# Side-chain replacements in a minibinder against a UPF0033 protein

The target is a UPF0033 domain-containing protein from a Gammaproteobacteria bacterium.

Target sequence: MKIENTLDASGLECPLPLLKTKLELSKMSKDQIIKVISTDPTSEEDFKAFERMSGNVILAIEKKEEKYFYLIQKKND

Starting binder sequence: QNLIEYLEKLFKEFENQKNKLSKDELKKIMKKFMQIAEEIARKSPQIYYIIKAFRLLLNDDDDDYEFYQFFTRRFARFLFRVFKKEEKRKKKKQ

Predicted starting complex, target first:
């Protein structure tokens, strides 16, 4: 598994972690993976909604020491 | 105080018409939320980042209507949180 991009969104509140992720994904090619780091506890709900809405896929969610780590694979254009 | 009343009016307009708005009309509403954000940007450093990111989204016509609706709602919620924090801060001073 190759991670193309890492986005550290620590300290940022909803909707900024997701918005920045969407913008980074728009610059990426299909099947490339971004790792997103967030400290906002509401971010999981936002990223799951984004997955359902966009068709991009959350490959993994890890919660560790007040941080949320998302691996997201671009599936659409 | 006038900004919070305008924010409330704008959000009601958005929620009452969300399924009837064209993509262009939704973009106009998002720009109005951005104008409110610009007027209060000093109160939260994150507002500067959000304004910058939304400006990029507004310049890109490739995004789906669903994304604009999704982010518009969350942007409005963020602005309400900023105003609520300011109200609490002023009450603490008194």
């Amino acid at each position: 598994m190759k991670i193309e991009n890492t986005l550290d969104a620590s300290g940022l509140e909803c909707p900024l972690p997701l918005l920045k992720t969407k913008l980074e994904l728009s610059k990426m090619s299909k099947d490339q993976i971004i790792k997103v780091i967030s400290t906002d506890p509401t971010s999981e709900e936002d990223f799951k909604a984004f997955e359902r809405m966009s068709g991009n896929v959350i490959l993994a969610i890890e919660k560790k020491e007040e941080k949320y780590f998302y691996l997201i694979q671009k599936k659409n254009d | 105080q006038n900004l919070i009343e305008y924010l409330e009016k704008l959000f009601k307009e958005f929620e009452n018409q969300k399924n009837k708005l064209s993509k262009d009309e939704l973009k106009k509403i998002m720009k109005k939320f951005m104008q409110i954000a610009e007027e209060i940007a000093r109160k939260s450093p994150q507002i500067y980042y959000i304004i910058k990111a939304f400006r990029l989204l507004l310049n890109d016509d490739d995004d789906d209507y669903e994304f604009y609706q999704f982010f518009t709602r969350r942007f409005a919620r963020f602005l309400f949180r900023v105003f609520k924090k300011e109200e609490k801060r002023k009450k603490k001073k008194q």

All structures and outcomes here are computed predictions, untested by experiment.

## Trial 1

The starting binder is the first template, the design on which replacements are made. L56A + F71M changes L56 in helix 3, which rests on target L23, and F71 in helix 4, which touches target L18, L19 and K22.

The variant ties with the template by the score and is set aside. A56 has no lasting contact, while M71 trades target K22 for P15. Methionine may substitute adequately here, or the two effects may cancel.

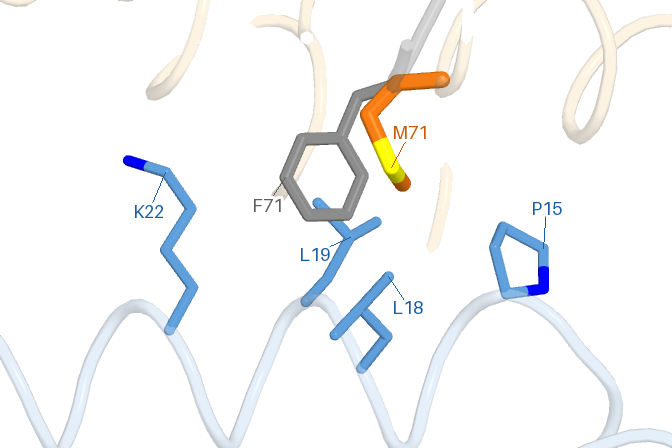
F71M beside target P15, L18, L19 and K22, with the old side chain gray, the new one orange and target residues blue. Only one of the repeated predictions is pictured each time, with dashes for its possible hydrogen bonds; only those that persist from model to model count as bonds in the text.

## Trial 2

K85R replaces a helix 4 lysine that forms a salt bridge with target E13.

The result is superior by the score and becomes the template. R85 keeps the bridge, and binder F70 gains contact with target D46. Arginine's longer reach and broad guanidinium group probably engage the glutamate more easily.

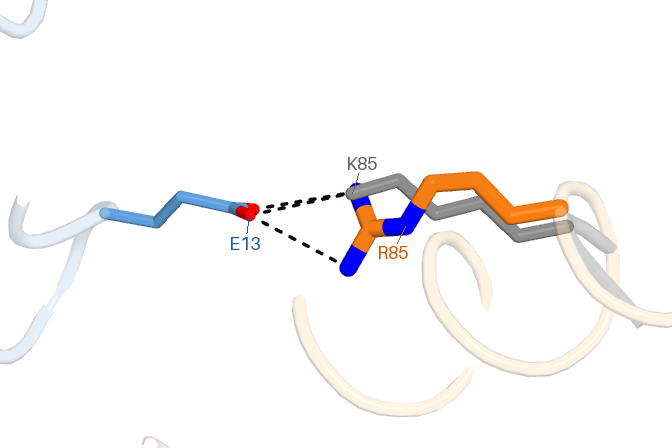
K85R beside target E13.

## Trial 3

A53D + L57F + R74K spans two helices. In helix 3, A53 lies against target L19, and L57 grazes target L19 and K22. In helix 4, R74 touches target C14 and P15 and pairs with target D46.

By the score this combination is superior, and it is carried forward. D53 adds contact with target L23 and a salt bridge to target K20. F57 settles against target L19 and K22, while K74 leaves target C14 but bridges both E45 and D46. Better charge pairing and fuller packing are plausible causes, though no single replacement can take the credit.

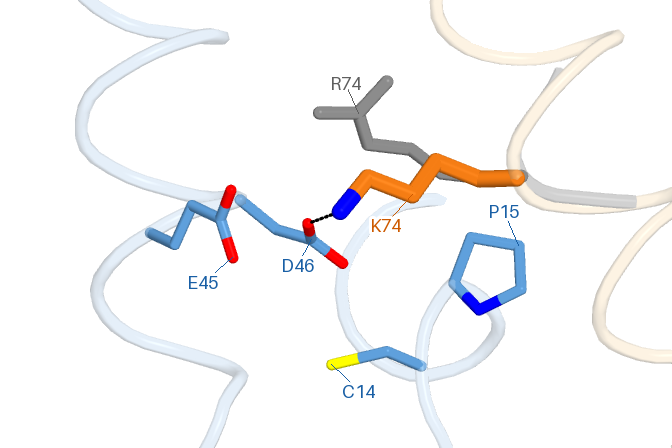
R74K with target C14, P15, E45 and D46.

## Trial 4

Q46F + F54R + L56N lies entirely in helix 3. Q46 hydrogen-bonds to the backbone and side chain of target E13 and touches target L16. F54 covers target L19, and L56 now only brushes target L23.

The variant is far inferior by the score, so the template stands. F46 scarcely reaches target E13 and R54 has no stable partner, although N56 meets target L23. Losing the glutamine's hydrogen bonds and putting a charge beside a leucine could both contribute.

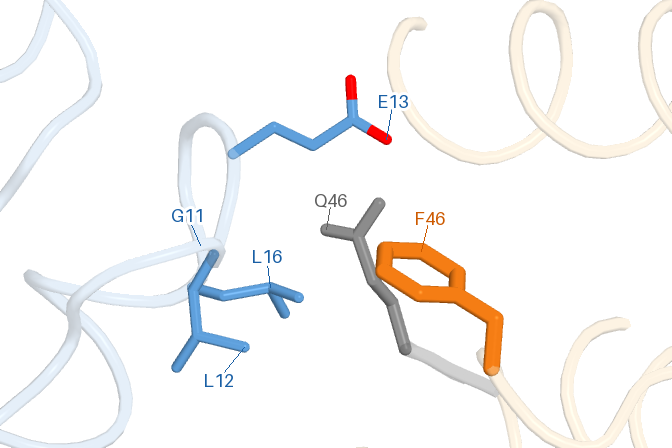
Q46F with target G11, L12, E13 and L16.

## Trial 5

In D63T + F78L + V82Q, only F78 of helix 4 starts with steady contacts, on target E13, P15 and L16. D63 sits in a loop and V82 in helix 4.

This set proves inferior by the score and is dropped. L78 keeps the same partners, T63 hydrogen-bonds to target K22, and Q82 to target E13. Binder F54 loses its packing against target L19. The contacts give no clear explanation, but added hydrogen bonds evidently do not guarantee improvement.

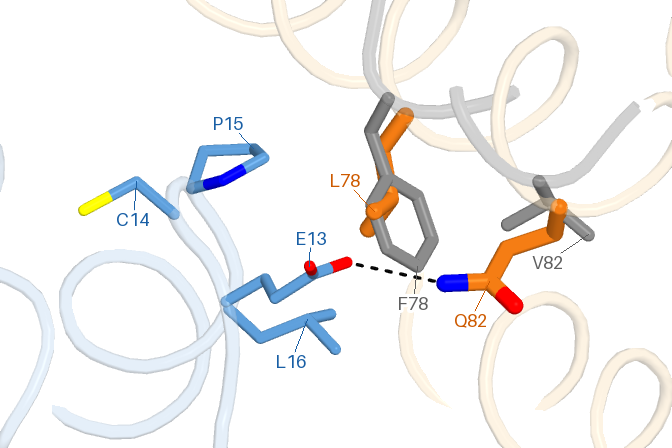
F78L + V82Q near target E13, C14, P15 and L16.

## Trial 6

F70L + F75L + F78Y alters the aromatic face of helix 4. F70 spans target L18, D46, A49 and M53, F75 touches target P15, and F78 meets target E13, P15 and L16.

The outcome is inferior by the score, leaving the template unchanged. L70 retains only target M53, whereas L75 adds target L19 and Y78 keeps its neighbors. Reduced coverage at binder position 70 is the likeliest cause, though it is not tested alone.

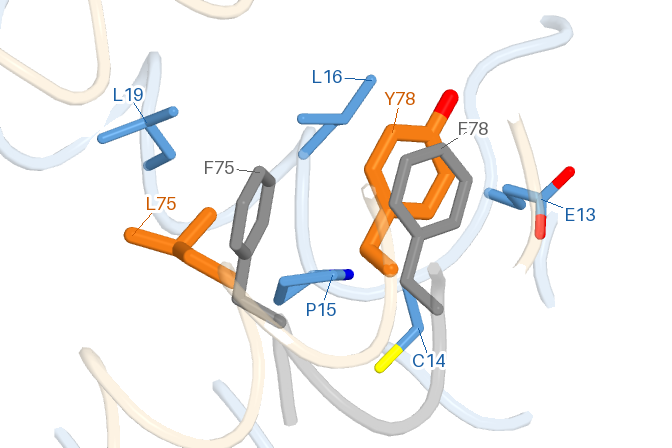
F75L + F78Y near target E13, P15, L16 and L19.

## Trial 7

R55K + F67E + F70Y includes R55 in helix 3, which has no regular target partner. In helix 4, F67 nestles among target L18, K22, F50 and M53, and F70 covers target L18, D46, A49 and M53.

Inferior by the score, the variant is discarded. K55 stays out of contact. E67 forms a salt bridge with target K22 but leaves L18 and F50, while Y70 hydrogen-bonds to target D46 and also leaves L18. Binder D53 loses its bridge to target K20. The new polar bonds probably fail to repay the lost hydrophobic burial.

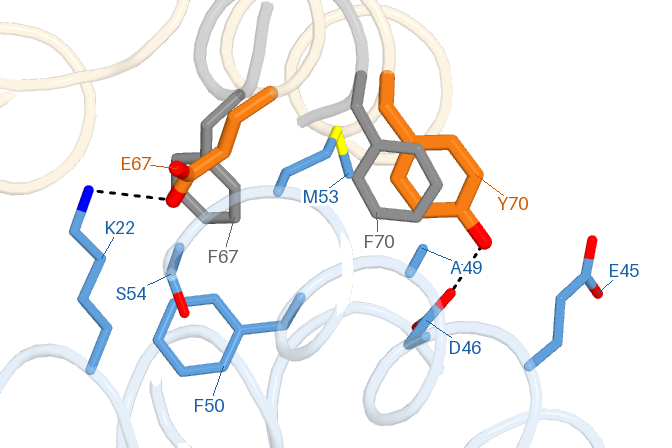
F67E + F70Y with target K22, D46, A49, F50 and M53.

## Trial 8

F71Q + K74V changes neighbors on helix 4. F71 lies on target P15 and L19, while K74 touches target P15 and bridges target E45 and D46.

The pair is far inferior by the score and is not kept. The binder cannot be placed reliably on the target, so new contacts cannot be described. Removing a hydrophobic ring and a paired charge together may undermine the middle of the interface.

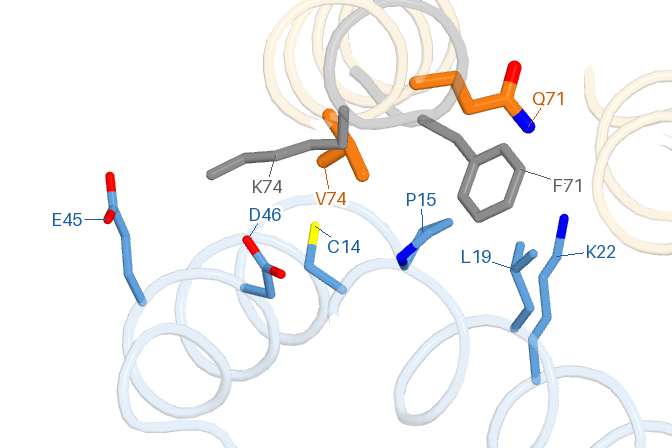
F71Q + K74V with target P15, L19, E45 and D46.

## Trial 9

Y49I + L56K returns to helix 3, where Y49 now lacks a persistent contact and L56 skims target L23.

This variant is superior by the score and takes over as template. I49 grazes target K20, and K56 lies against target L23, though close to the like charge of target K27. Binder F75 gains target L16 as binder F78 loses target P15. Lysine's long aliphatic stem may suit the leucine, but these shifts do not clearly explain the gain.

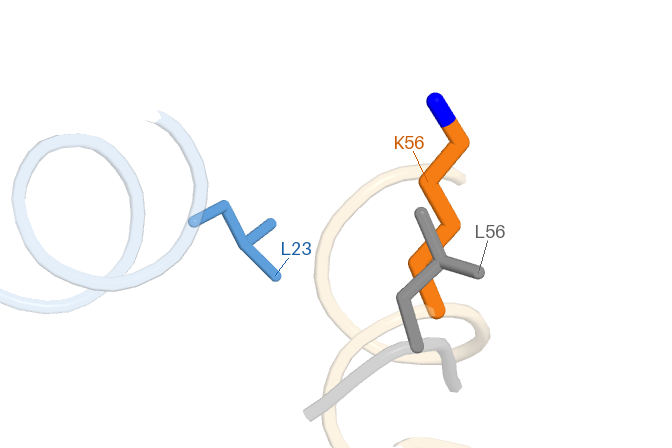
L56K beside target L23.

## Trial 10

K31R + F54Y + F70Y involves K31 in helix 2, which is off the interface, F54, now in faint contact with target L19, and F70, which spans target L18, D46, A49 and M53.

By the score the result is superior, and all three replacements enter the template. R31 remains out of contact, Y54 rests more fully on target L19, and Y70 keeps its neighbors while hydrogen-bonding to target D46. Adding a polar bond without sacrificing the ring plausibly helps. F70Y also appears in trial 7, which suggests that its companions caused that loss.

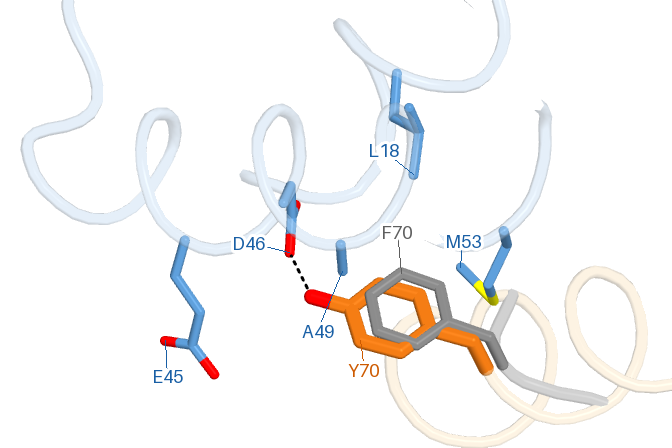
F70Y among target L18, D46, A49 and M53.

## Trial 11

E15L + F67E combines a helix 1 position lacking target contact with F67, whose ring meets target L18, K22, F50 and M53.

The variant is far inferior by the score, and the template holds. L15 makes no contact. E67 again pairs with target K22 while abandoning L18 and F50, and binder Q46 loses contacts with target E13 and L16. Although never isolated, F67E accompanies a loss in both combinations, suggesting that this patch needs a hydrophobic group.

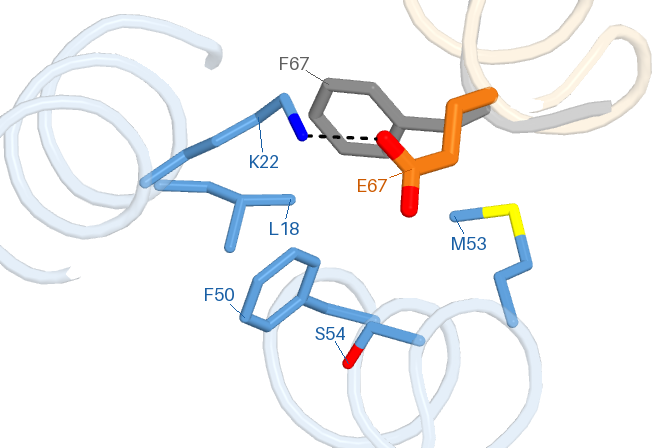
F67E among target L18, K22, F50 and M53.

## Trial 12

D60L replaces an aspartate in the loop between helices 3 and 4 that only just reaches target L23.

The replacement is superior by the score and joins the template. L60 fits against target K22, L23 and S26. Binder I50 also gains target L12, and binder D64 gains target K22. Leucine probably extends the hydrophobic interface over a surface that a short, charged side chain covers poorly.

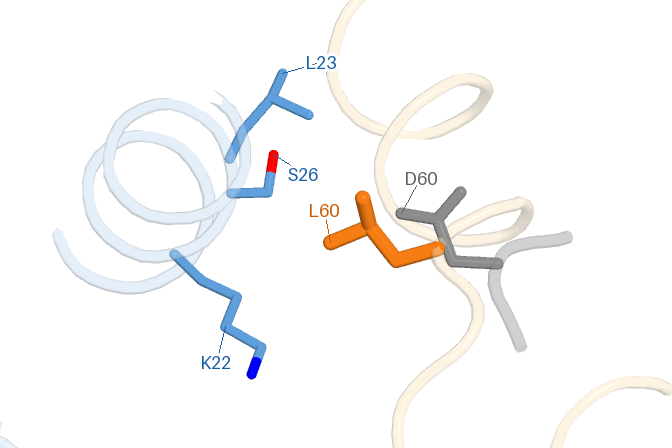
D60L with target K22, L23 and S26.

## Trial 13

L26I + Y54F changes L26 in helix 2, which has no steady target partner, and Y54, which rests on target L19.

By the score the variant is about level with the template, which is retained. I26 stays out of contact, and F54 still covers target L19. The ring therefore seems to matter more than its hydroxyl.

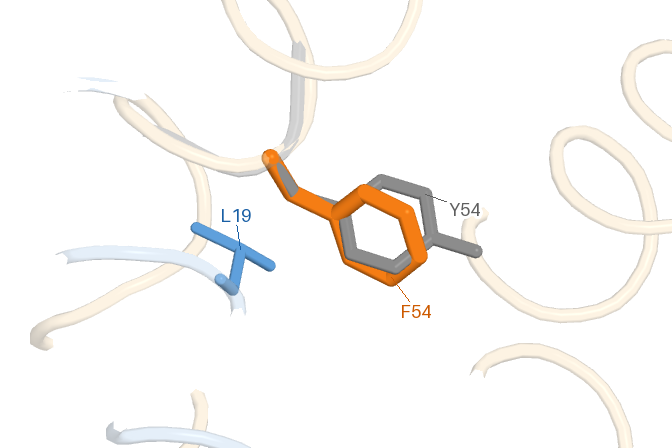
Y54F beside target L19.

## Trial 14

In Y54F + D62I + R85Y, Y54 starts on target L19, loop residue D62 forms a salt bridge with target K22, and R85 forms one with target E13.

This combination is far inferior by the score and is rejected. F54 spreads over target P15, L16 and L19, but I62 merely brushes target K22 and Y85 has no lasting partner. Binder Q46 also loses its hydrogen bonds to target E13. Given trial 13, the missing polar interactions are a likelier cause than Y54F.

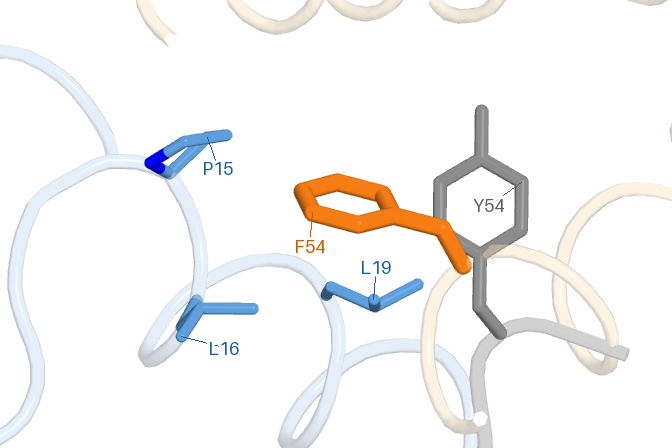
Y54F with target P15, L16 and L19.

## Trial 15

E39K + Y54F + D63T alters Y54, on target L19, and two acidic residues without stable target contacts, E39 in helix 2 and D63 in the loop.

The result is roughly equal by the score, so nothing is carried forward. F54 keeps target L19, while K39 and T63 remain unengaged. Charges without a direct partner appear to matter little here.

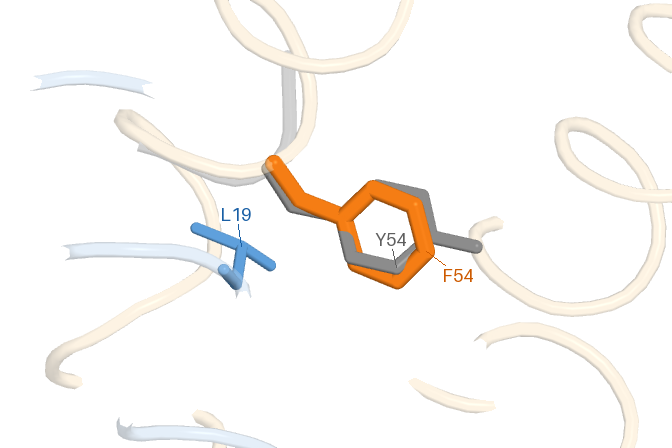
Y54F next to target L19.

## Trial 16

Y54F + F71M changes two rings that share target L19, with F71 also touching target P15.

The pair is inferior by the score, and the template stays. F54 keeps its contact and M71 adds target L18. Among other shifts, binder Q46 loses its hydrogen bond to the target E13 side chain, and binder I50 leaves target L12. Since Y54F is tolerated in trials 13 and 15, F71M is suspect. Yet it appears without a net loss in trial 1, so any cost probably depends on its surroundings.

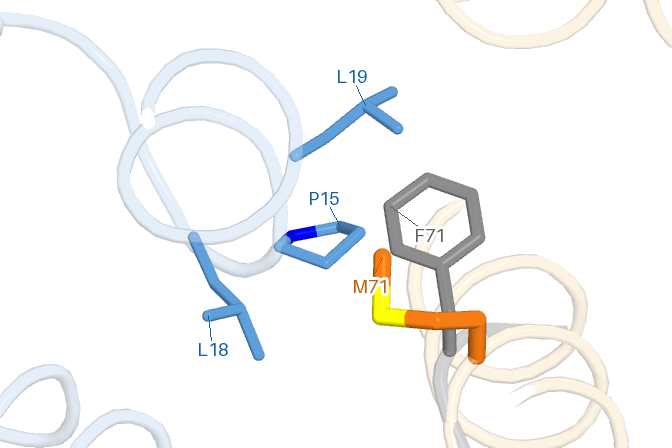
F71M with target P15, L18 and L19.

## Trial 17

Y54M exchanges the ring lying on target L19 for a flexible, sulfur-containing chain.

By the score it is inferior, and tyrosine remains. M54 still touches target L19, but binder I50 loses target L12 and binder F75 loses target P15. Because phenylalanine is tolerated here, a rigid ring may help organize the neighboring side chains.

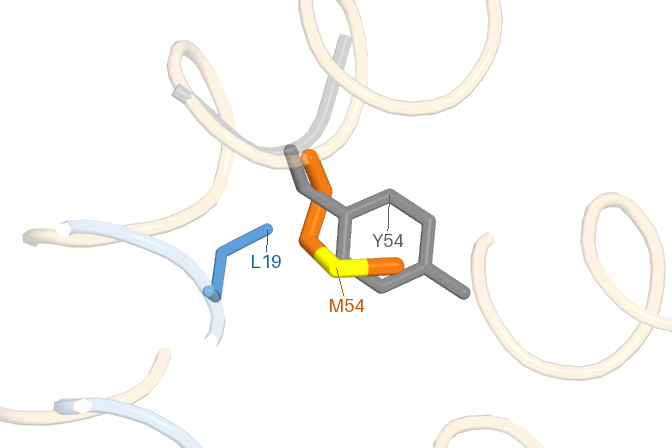
Y54M beside target L19.

## Trial 18

F78L replaces the helix 4 ring that now touches target E13 and L16.

The variant is comparable by the score and does not displace the template. L78 keeps both partners and adds target P15, while contacts elsewhere with target L12 and S26 lapse. An aliphatic group seems sufficient, which hints that F78L alone does not explain the loss in trial 5.

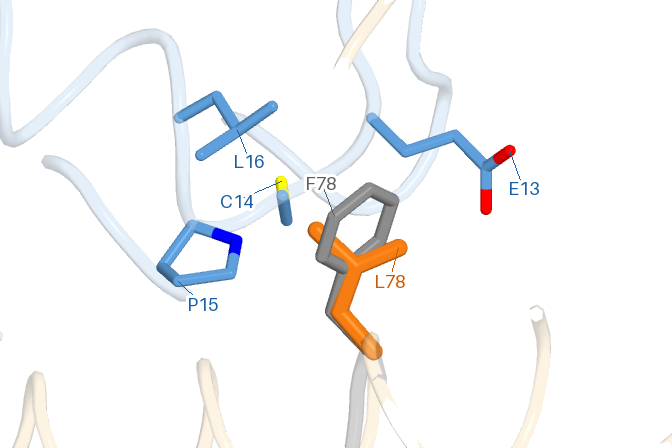
F78L with target E13, C14, P15 and L16.

## The resulting design

The best design is the template from trial 12, carrying K31R + Y49I + A53D + F54Y + L56K + L57F + D60L + F70Y + R74K + K85R. It is far superior to the start by the score, and its interface is predicted with confidence.

Final binder sequence: QNLIEYLEKLFKEFENQKNKLSKDELKKIMRKFMQIAEEIARKSPQIYIIIKDYRKFLNLDDDDYEFYQYFTRKFARFLFRVFKREEKRKKKKQ

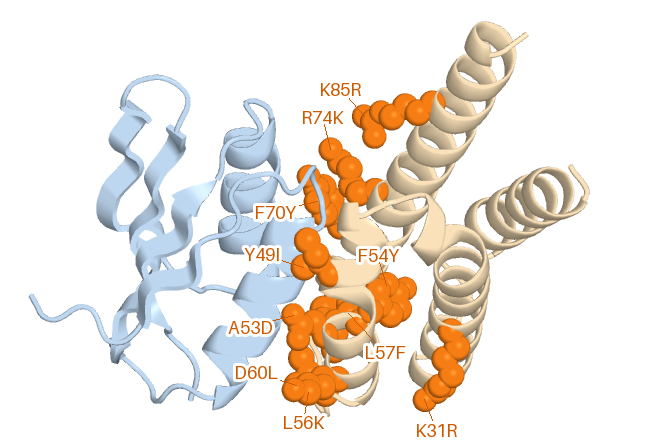
The whole final complex, with the target pale blue, the binder pale orange and side chains that differ from the start as orange spheres.

## What this target wants from a binder

The predictions favor broad hydrophobic cover over target P15, L16, L18, L19, L23, F50 and M53. Binder I50, Y54, F57, F67, Y70, F71, F75 and F78 supply it, and L60 extends it into the loop. Rings appear preferable at binder positions 54, 67 and 70, and less certainly at 71, while leucine also serves at 78.

Around that core, they favor matched polar partners. Target E13 takes hydrogen bonds from binder Q46 and salt bridges from binder R81 and R85, with arginine preferred to lysine at 85. Target E45 and D46 pair with binder K74, and target D46 also bonds to the hydroxyl of binder Y70. Target K20 pairs with binder D53, and target K22 with binder D62 and D64.

The changes to avoid, judging mostly from combined replacements, are charges at binder positions 54 and 67, a smaller side chain at 70, and removal of the polar partners at 46, 62, 74 and 85. A new hydrogen bond or salt bridge is most likely to help predicted binding when the hydrophobic packing around it survives.